A methionine on a helix near the end of the target chain sits among valines, an isoleucine and a second methionine, forming a greasy stretch of surface. The target is an OmpR/PhoB-type domain-containing protein from Alicyclobacillus, and the binder is a nanobody. All structures and binding outcomes here are computer predictions, not measurements.

Target sequence: MRSGKEILLSDMEFRLLDELFRKRNQIVPTSDLIYALWNTVPTACRANLANLIYRLRNHLGDRSLIVSVHGVGYMLRVSQDYLERIVNQMVTMVVA

Starting nanobody: QVQLVESGGGLVQAGGSLRLSCAVSGRTSSITAMGWFRQAPGKEREFVATITWFFGVTLYADSVKGRFTISRDTAKNMVFLQMNSLKIEDTALYYCAVEWRPPGSSIYSKDGEIYWGQGTQVTVSS

This is the structural model for those sequences.
């Protein structure tokens, strides 16, 4: 059962998204993400990060937006065309 | 599937400021964008500002650029419109709008729906 309180990204999911977005289309090393989110060594929190990535992918509704790069880290893959399309979608739907 | 309630409208002198708020409730799990539109008497409803929900990318109508700022609070399911340097021409009924998509759908998908609030009146006097 869904409820209104469970429908948004958690604070940590938004922080993860912000870190990936600031460096969008670039691989962000796992160690950098763990440090940014938990201020700790890379060997701590790897499972926590993997879980957070899984939840963020589900909540974004397009699993392909976050690319796992084996042995390196994660990347938010968004083109400028993609960004322009999503920001214009609401206006297009209303005006058309 | 979602309900929107606008607030913050009122009477203000030209040059003044107002901040509009919109609270969203219901099935908010797949909100992809929120925005503000307005309709002045005798005119068509026009676009004011929009913000993408997850990425925070904004778009403004030319008539309000530099004066209005849209923002969102994702923890509270709210969007705001800070209106500065108000002009008599800004007088209108302001509507909050939400773009909603089914869970799991792509943000490019044609399954999107727009939900509207009832509007809040902004009146700018000389």
């Amino acid at each position: 059962m869904r409820s209104g309180k469970e429908i948004l990204l958690s604070d940590m999911e938004f922080r993860l998204l912000d870190e990936l977005f600031r460096k969008r289309n670039q691989i962000v090393p796992t160690s950098d993400l763990i440090y940014a989110l938990w201020n700790t060594v890379p060997t701590a929190c790897r499972a926590n990060l993997a879980n957070l990535i899984y939840r963020l992918r589900n909540h974004l509704g397009d699993r392909s937006l976050i690319v796992s790069v084996h042995g390196v880290g994660y990347m938010l893959r968004v083109s400028q065309d993609y960004l322009e399309r999503i920001v214009n979608q609401m206006v297009t739907m209303v005006v058309a | 599937q979602v309900q929107l309630v606008e607030s913050g409208g009122g009477l203000v002198q030209a040059g003044g400021s107002l901040r509009l708020s919109c609270a969203v409730s219901g099935r908010t799990s797949s909100i992809t964008a929120m925005g503000w539109f307005r309709q002045a008497p005798g005119k068509e409803r026009e676009f004011v500002a929009t913000i993408t929900w997850f990425f925070g990318v904004t778009l403004y109508a030319d008539s309000v650029k530099g004066r209005f700022t849209i923002s969102r609070d994702t923890a509270k399911n709210m969007v705001f419109l800070q209106m500065n340097s108000l002009k008599i021409e800004d007088t209108a009924l302001y509507y909050c709008a939400v773009e909603w998509r089914p869970p799991g759908s792509s943000i490019y998908s044609k399954d999107g729906e727009i939900y509207w609030g009832q509007g809040t009146q902004v009146t700018v006097s000389s």

Numbering runs sequentially along each chain, not by an antibody scheme. That methionine, the target's M90, meets the binder's framework and CDR3, while CDR2 reaches a hydrophobic patch around target L17 and F21. Each variant is built on the best design so far, called the parent.

Predicted binding after F55→V and E113→I is weaker. In the parent, F55 of CDR2 nestles among target L17, F21, L76, V78, Y82, L83 and I86, whereas E113 of CDR3 only grazes target M93. The variant has no reliable pose. Valine probably cannot fill the ring's space, though the two swaps are not separated.

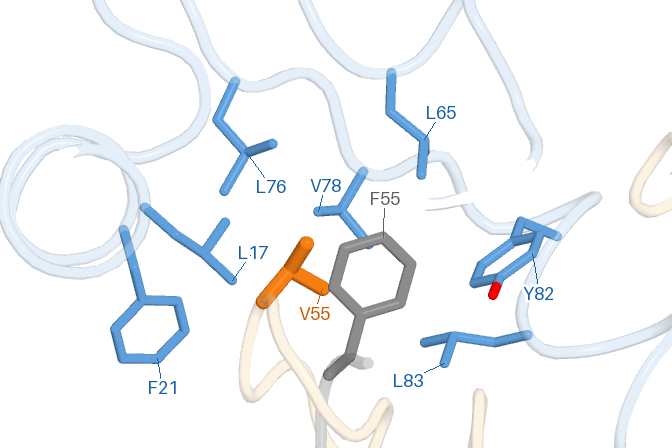
F55→V near target L17, F21, L76 and Y82, with the old side chain gray, the new one orange and target residues blue. These views use one predicted model apiece and draw its polar contacts as dashes; some don't hold up in repeat predictions, and the text doesn't count them.

In the variant with T28→W, T58→Y and E113→Y, the modelled bond with the target is weaker than in the parent. These positions, one in each CDR, only skim the target: T28 at I7 and L8, T58 at V87, and E113 at M93. Large aromatics may not fit these margins, but there is no dependable pose to confirm it.

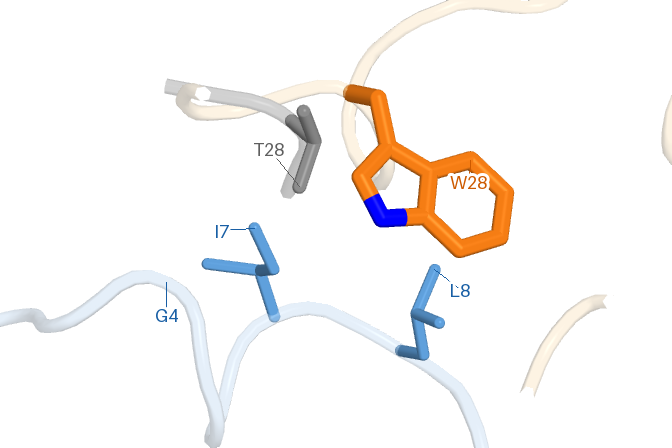
T28→W, laid onto the parent's pose, beside target G4, I7 and L8.

For G35→L, the predicted outcome is a loss of affinity. G35, at the end of CDR1, lies just within reach of target M90. Leucine suits methionine chemically, so the trouble may be lack of room, although the variant's placement is uncertain.

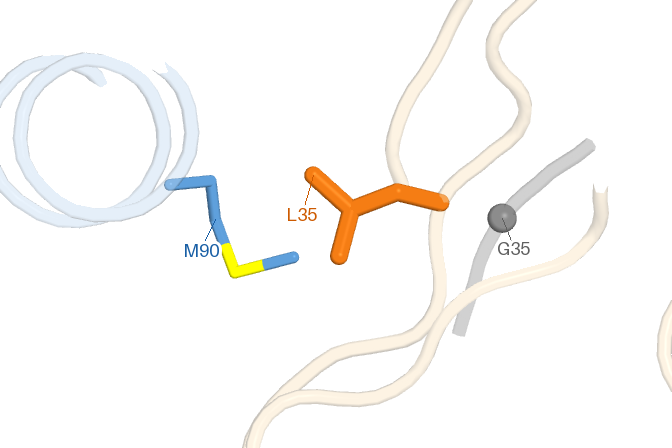
G35→L beside target M90.

The pair T52→F and S105→N is predicted to underperform the parent. T52 of CDR2 already rests against target I86 and V87, while S105 of CDR3 hardly reaches target G61. A phenyl ring could crowd the helix, but no trustworthy pose emerges and either swap could be responsible.

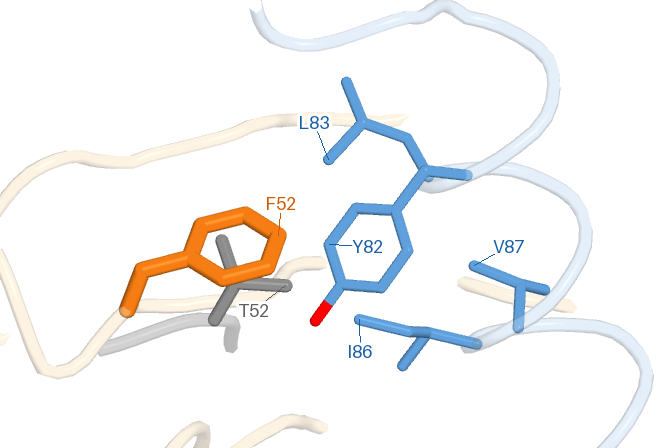
T52→F near target Y82, L83, I86 and V87.

Computed binding after A33→T, E99→T and I107→Y is stronger, and this variant becomes the parent. In CDR1, A33 merely brushes target M90, whereas T33 sits against I86. In CDR3, T99 keeps the glutamate's contact with target M93 and adds M90. Y107 retains target I86 but gives up Y82 and a backbone hydrogen bond to Q89. Elsewhere, binder T32 gains a hydrogen bond to Q89, and binder I114 eases off M90. A small, uncharged residue plausibly suits the methionines better than glutamate does, but the three swaps share the credit.

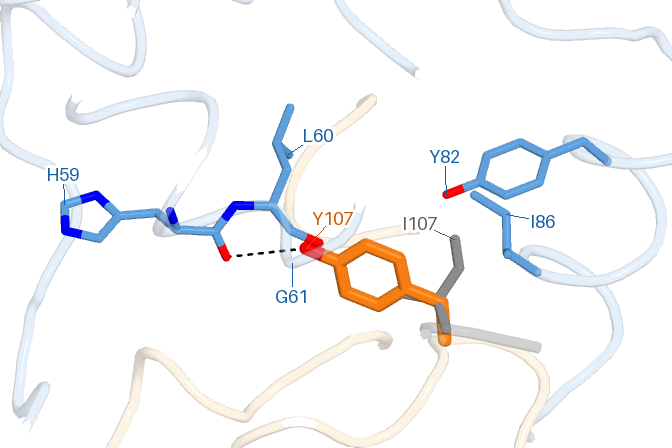
I107→Y among target H59, L60, G61, Y82 and I86.

With T28→V, A97→L and R101→S, the expected bond is about as strong as in the parent, which stays. V28 leans on target E6 where threonine only grazed L8. In CDR3, L97 meets target M90 just as alanine did, and S101 hydrogen-bonds to Q89 where arginine had no steady partner. Binder T32 and L59 gain packing on target Q89 and N88 respectively, but binder Y108 loses Y82, R85 and I86, so gains and losses may cancel.

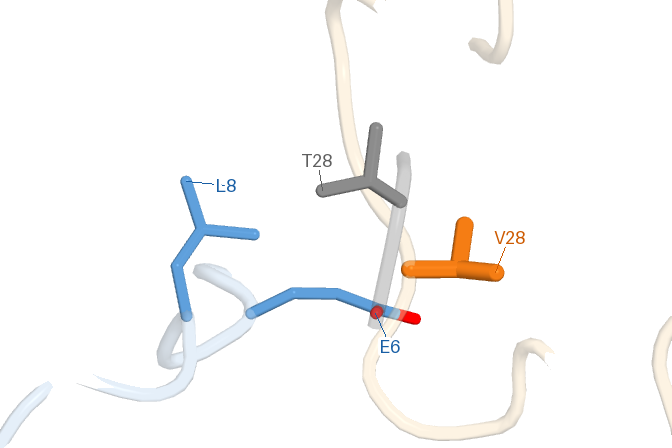
T28→V beside target E6 and L8.

For R101→Q with G104→W, the prediction is reduced affinity. Neither CDR3 residue holds a steady target contact in the parent, and the variant cannot be placed reliably, so contacts do not explain the result. Replacing a flexible glycine might alter the loop's shape.

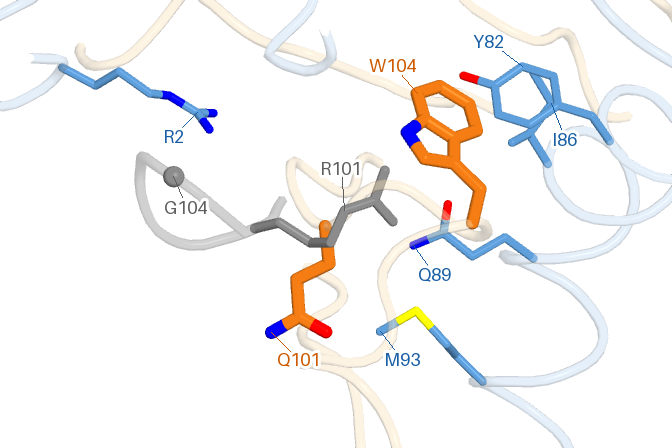
G104→W and R101→Q, laid onto the parent's pose, with target R2, Y82, I86, Q89 and M93.

The swap Y107→R roughly matches the parent in predicted binding and is not kept. Arginine gives up the tyrosine's contact with target I86 and finds no lasting replacement. Binder Y108 also loses target Y82 and I86, while framework N77 gains target L8. The ring at position 107 therefore seems dispensable in this parent.

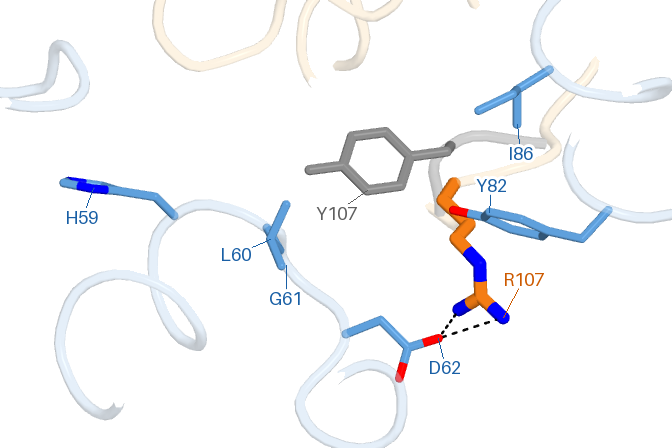
Y107→R near target H59, L60, D62, Y82 and I86.

Modelled binding after T50→I is far weaker. T50 of CDR2 lies against target V87, and the variant has no credible pose. Although isoleucine is a natural partner for valine, its extra bulk may not fit, or the threonine hydroxyl may support the binder's own structure.

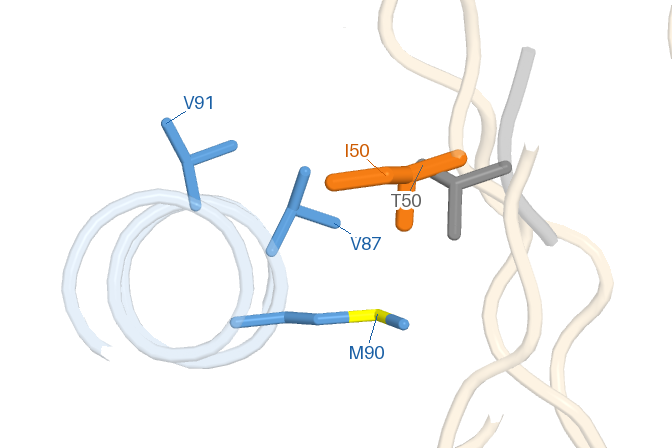
T50→I facing target V87, M90 and V91.

In the G35→I variant, the predicted bond is far weaker than in the parent. Glycine again makes only glancing contact with target M90, and the variant's pose is unresolved. Since leucine and isoleucine both do worse here, the position probably needs glycine's small size or backbone freedom.

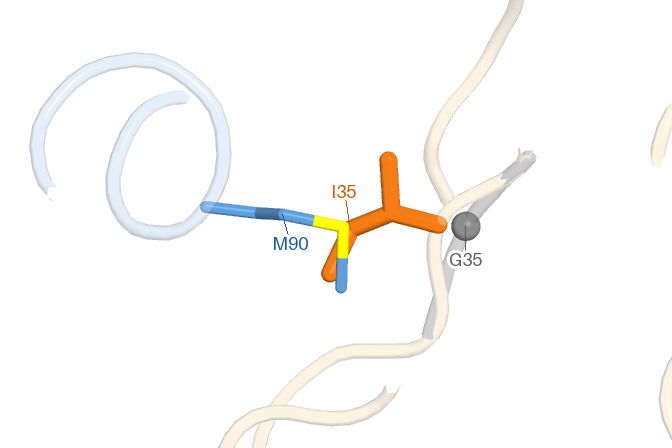
G35→I, laid onto the parent's pose, beside target M90.

For T52→V, the predicted outcome is a gain of affinity, and the swap is carried forward. Valine touches the same target residues, I86 and V87, with nearly the same shape but a methyl in place of the hydroxyl. Binder F54 gains packing on target H59, binder L59 gains N88, and binder R101 hydrogen-bonds to the H59 backbone, while T32 loses its bond to target Q89. Set beside the earlier phenylalanine variant, this suggests a preference for a nonpolar side chain that stays small.

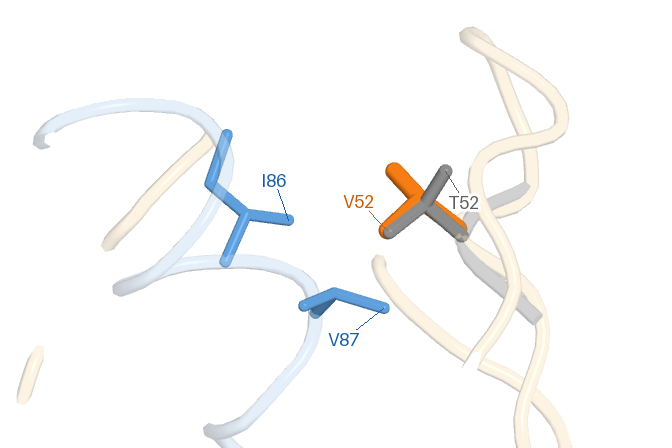
T52→V against target I86 and V87.

The swap F54→H is computed to underperform the parent. F54 of CDR2 spreads across target L8, L9, F14, L17, H59 and L60, and histidine keeps only L9. Binder R101 loses its hydrogen bond, and F55 and Y108 both lose target I86. New hydrogen bonds to target Q89 and packing on V94 evidently do not compensate. A polar ring is probably ill suited to this leucine-rich patch.

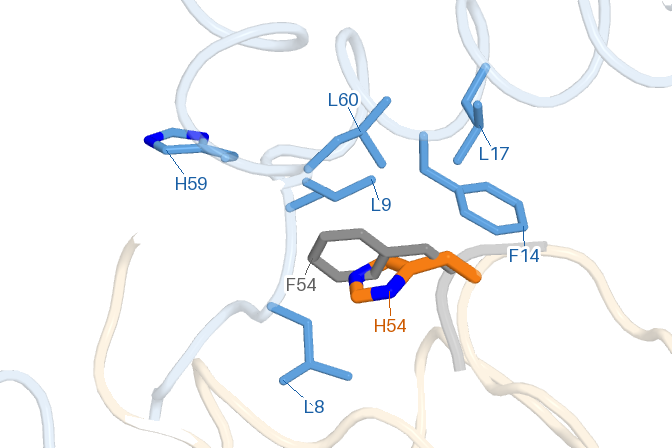
F54→H among target L8, L9, F14, L17, H59 and L60.

Expected binding after T32→I is weaker. T32 of CDR1 only brushes target I86 and Q89; isoleucine presses on both, but binder F55 loses I86. The larger side chain may disturb neighbouring packing, or the hydroxyl may be missed beside the glutamine.

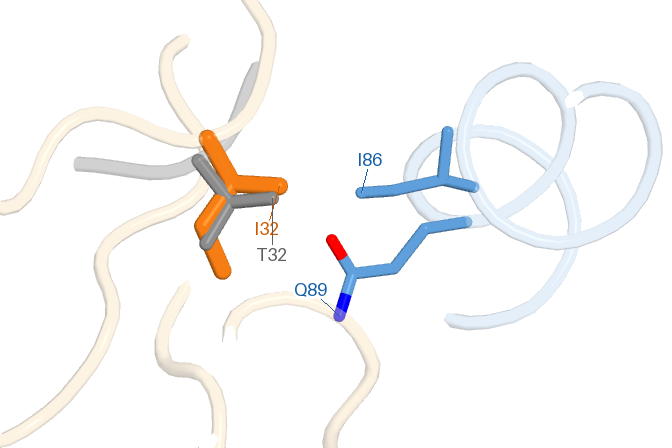
T32→I beside target I86 and Q89.

With T33→W, F54→L and V57→L, the modelled bond is far weaker than in the parent. All three replace engaged residues: T33 on target I86, F54 in the leucine-rich patch, and V57 of CDR2 on target F21 and V87. Tryptophan is the largest change in size and may clash, but without a reliable pose no single swap can be blamed.

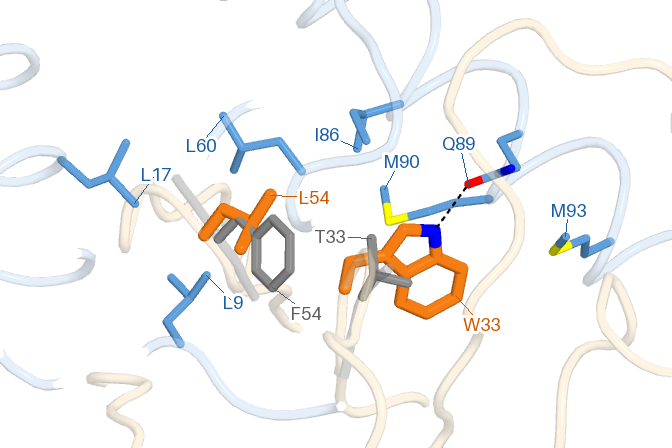
F54→L and T33→W with target L9, L17, L60, I86, Q89 and M90.

For L59→S with I114→S, the prediction is a large loss of affinity. Binder L59, in CDR2, rests on target N88, whereas serine scarcely reaches V87. In CDR3, S114 settles against target M93, where isoleucine only skimmed M90, M93 and V94. Binder T50 and V57 both lose target V87 and F54 loses H59, despite new contacts with target M90 and L83. The pair may loosen the seating of CDR2 on the helix.

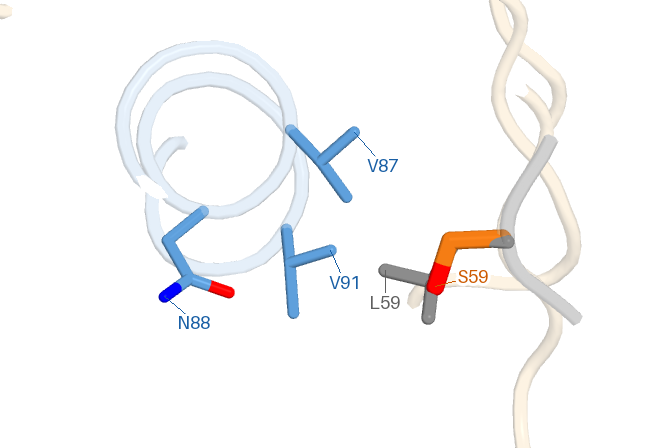
L59→S near target V87, N88 and V91.

The pair F54→I and W100→L is predicted to outperform the parent by a wide margin and is kept. I54 holds target L8, F14, L17 and L60 while releasing L9 and H59. Position 100 in CDR3 has no steady target contact before or after. Binder T28 gains target E6 and Y107 gains L8, while binder F55 loses I86 and L59 loses N88. A compact, branched side chain may fit the patch better, or L100 may help indirectly through loop shape; the contacts cannot decide between these.

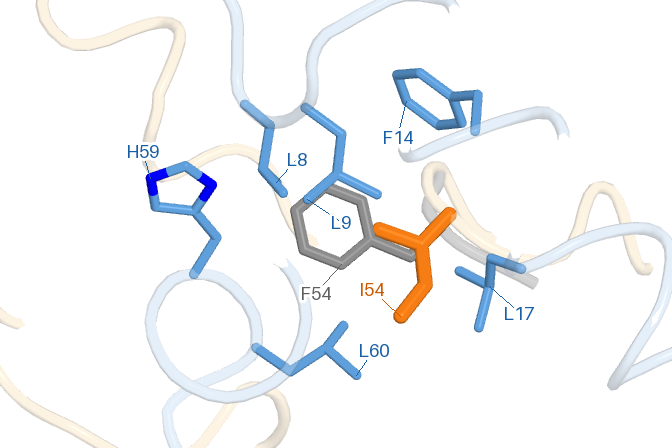
F54→I among target L8, L9, F14, L17, H59 and L60.

The best design overall carries A33→T, T52→V, F54→I, E99→T, W100→L and I107→Y. It has a confidently modelled interface and is predicted to bind far better than the starting nanobody.

Final sequence: QVQLVESGGGLVQAGGSLRLSCAVSGRTSSITTMGWFRQAPGKEREFVATIVWIFGVTLYADSVKGRFTISRDTAKNMVFLQMNSLKIEDTALYYCAVTLRPPGSSYYSKDGEIYWGQGTQVTVSS

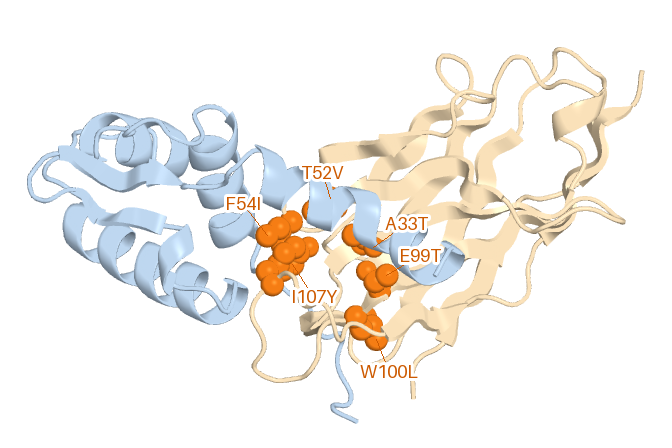
The whole final complex, with the target pale blue, the binder pale orange and side chains that differ from the start as orange spheres.

The predictions favor a binder that covers two hydrophobic surfaces with closely sized side chains. On the patch formed by target L8, F14, L17, F21 and L60, they favor a nonpolar residue at binder position 54, best seen as isoleucine alongside L100, and the retained phenylalanine at 55. Along the helix, they favor compact binder residues: T33, T50 and especially V52 against target I86 and V87, and T99 against M90 and M93. Framework F37, F47 and W116 cover target M90, V91 and V94. Hydrogen bonds border this core, from binder T28, S29 and N77 to target E6, and from CDR3 to target Q89 and the backbone of H59 and L60.

The predictions disfavor bulk at binder position 35, isoleucine at 32 or 50, and histidine at 54. Less certainly, because these came with other swaps, they disfavor large aromatics at 33 or 52, valine at 55, and serines at 59 and 114. On this target, added hydrophobicity appears to help only where the side chain fits the available space.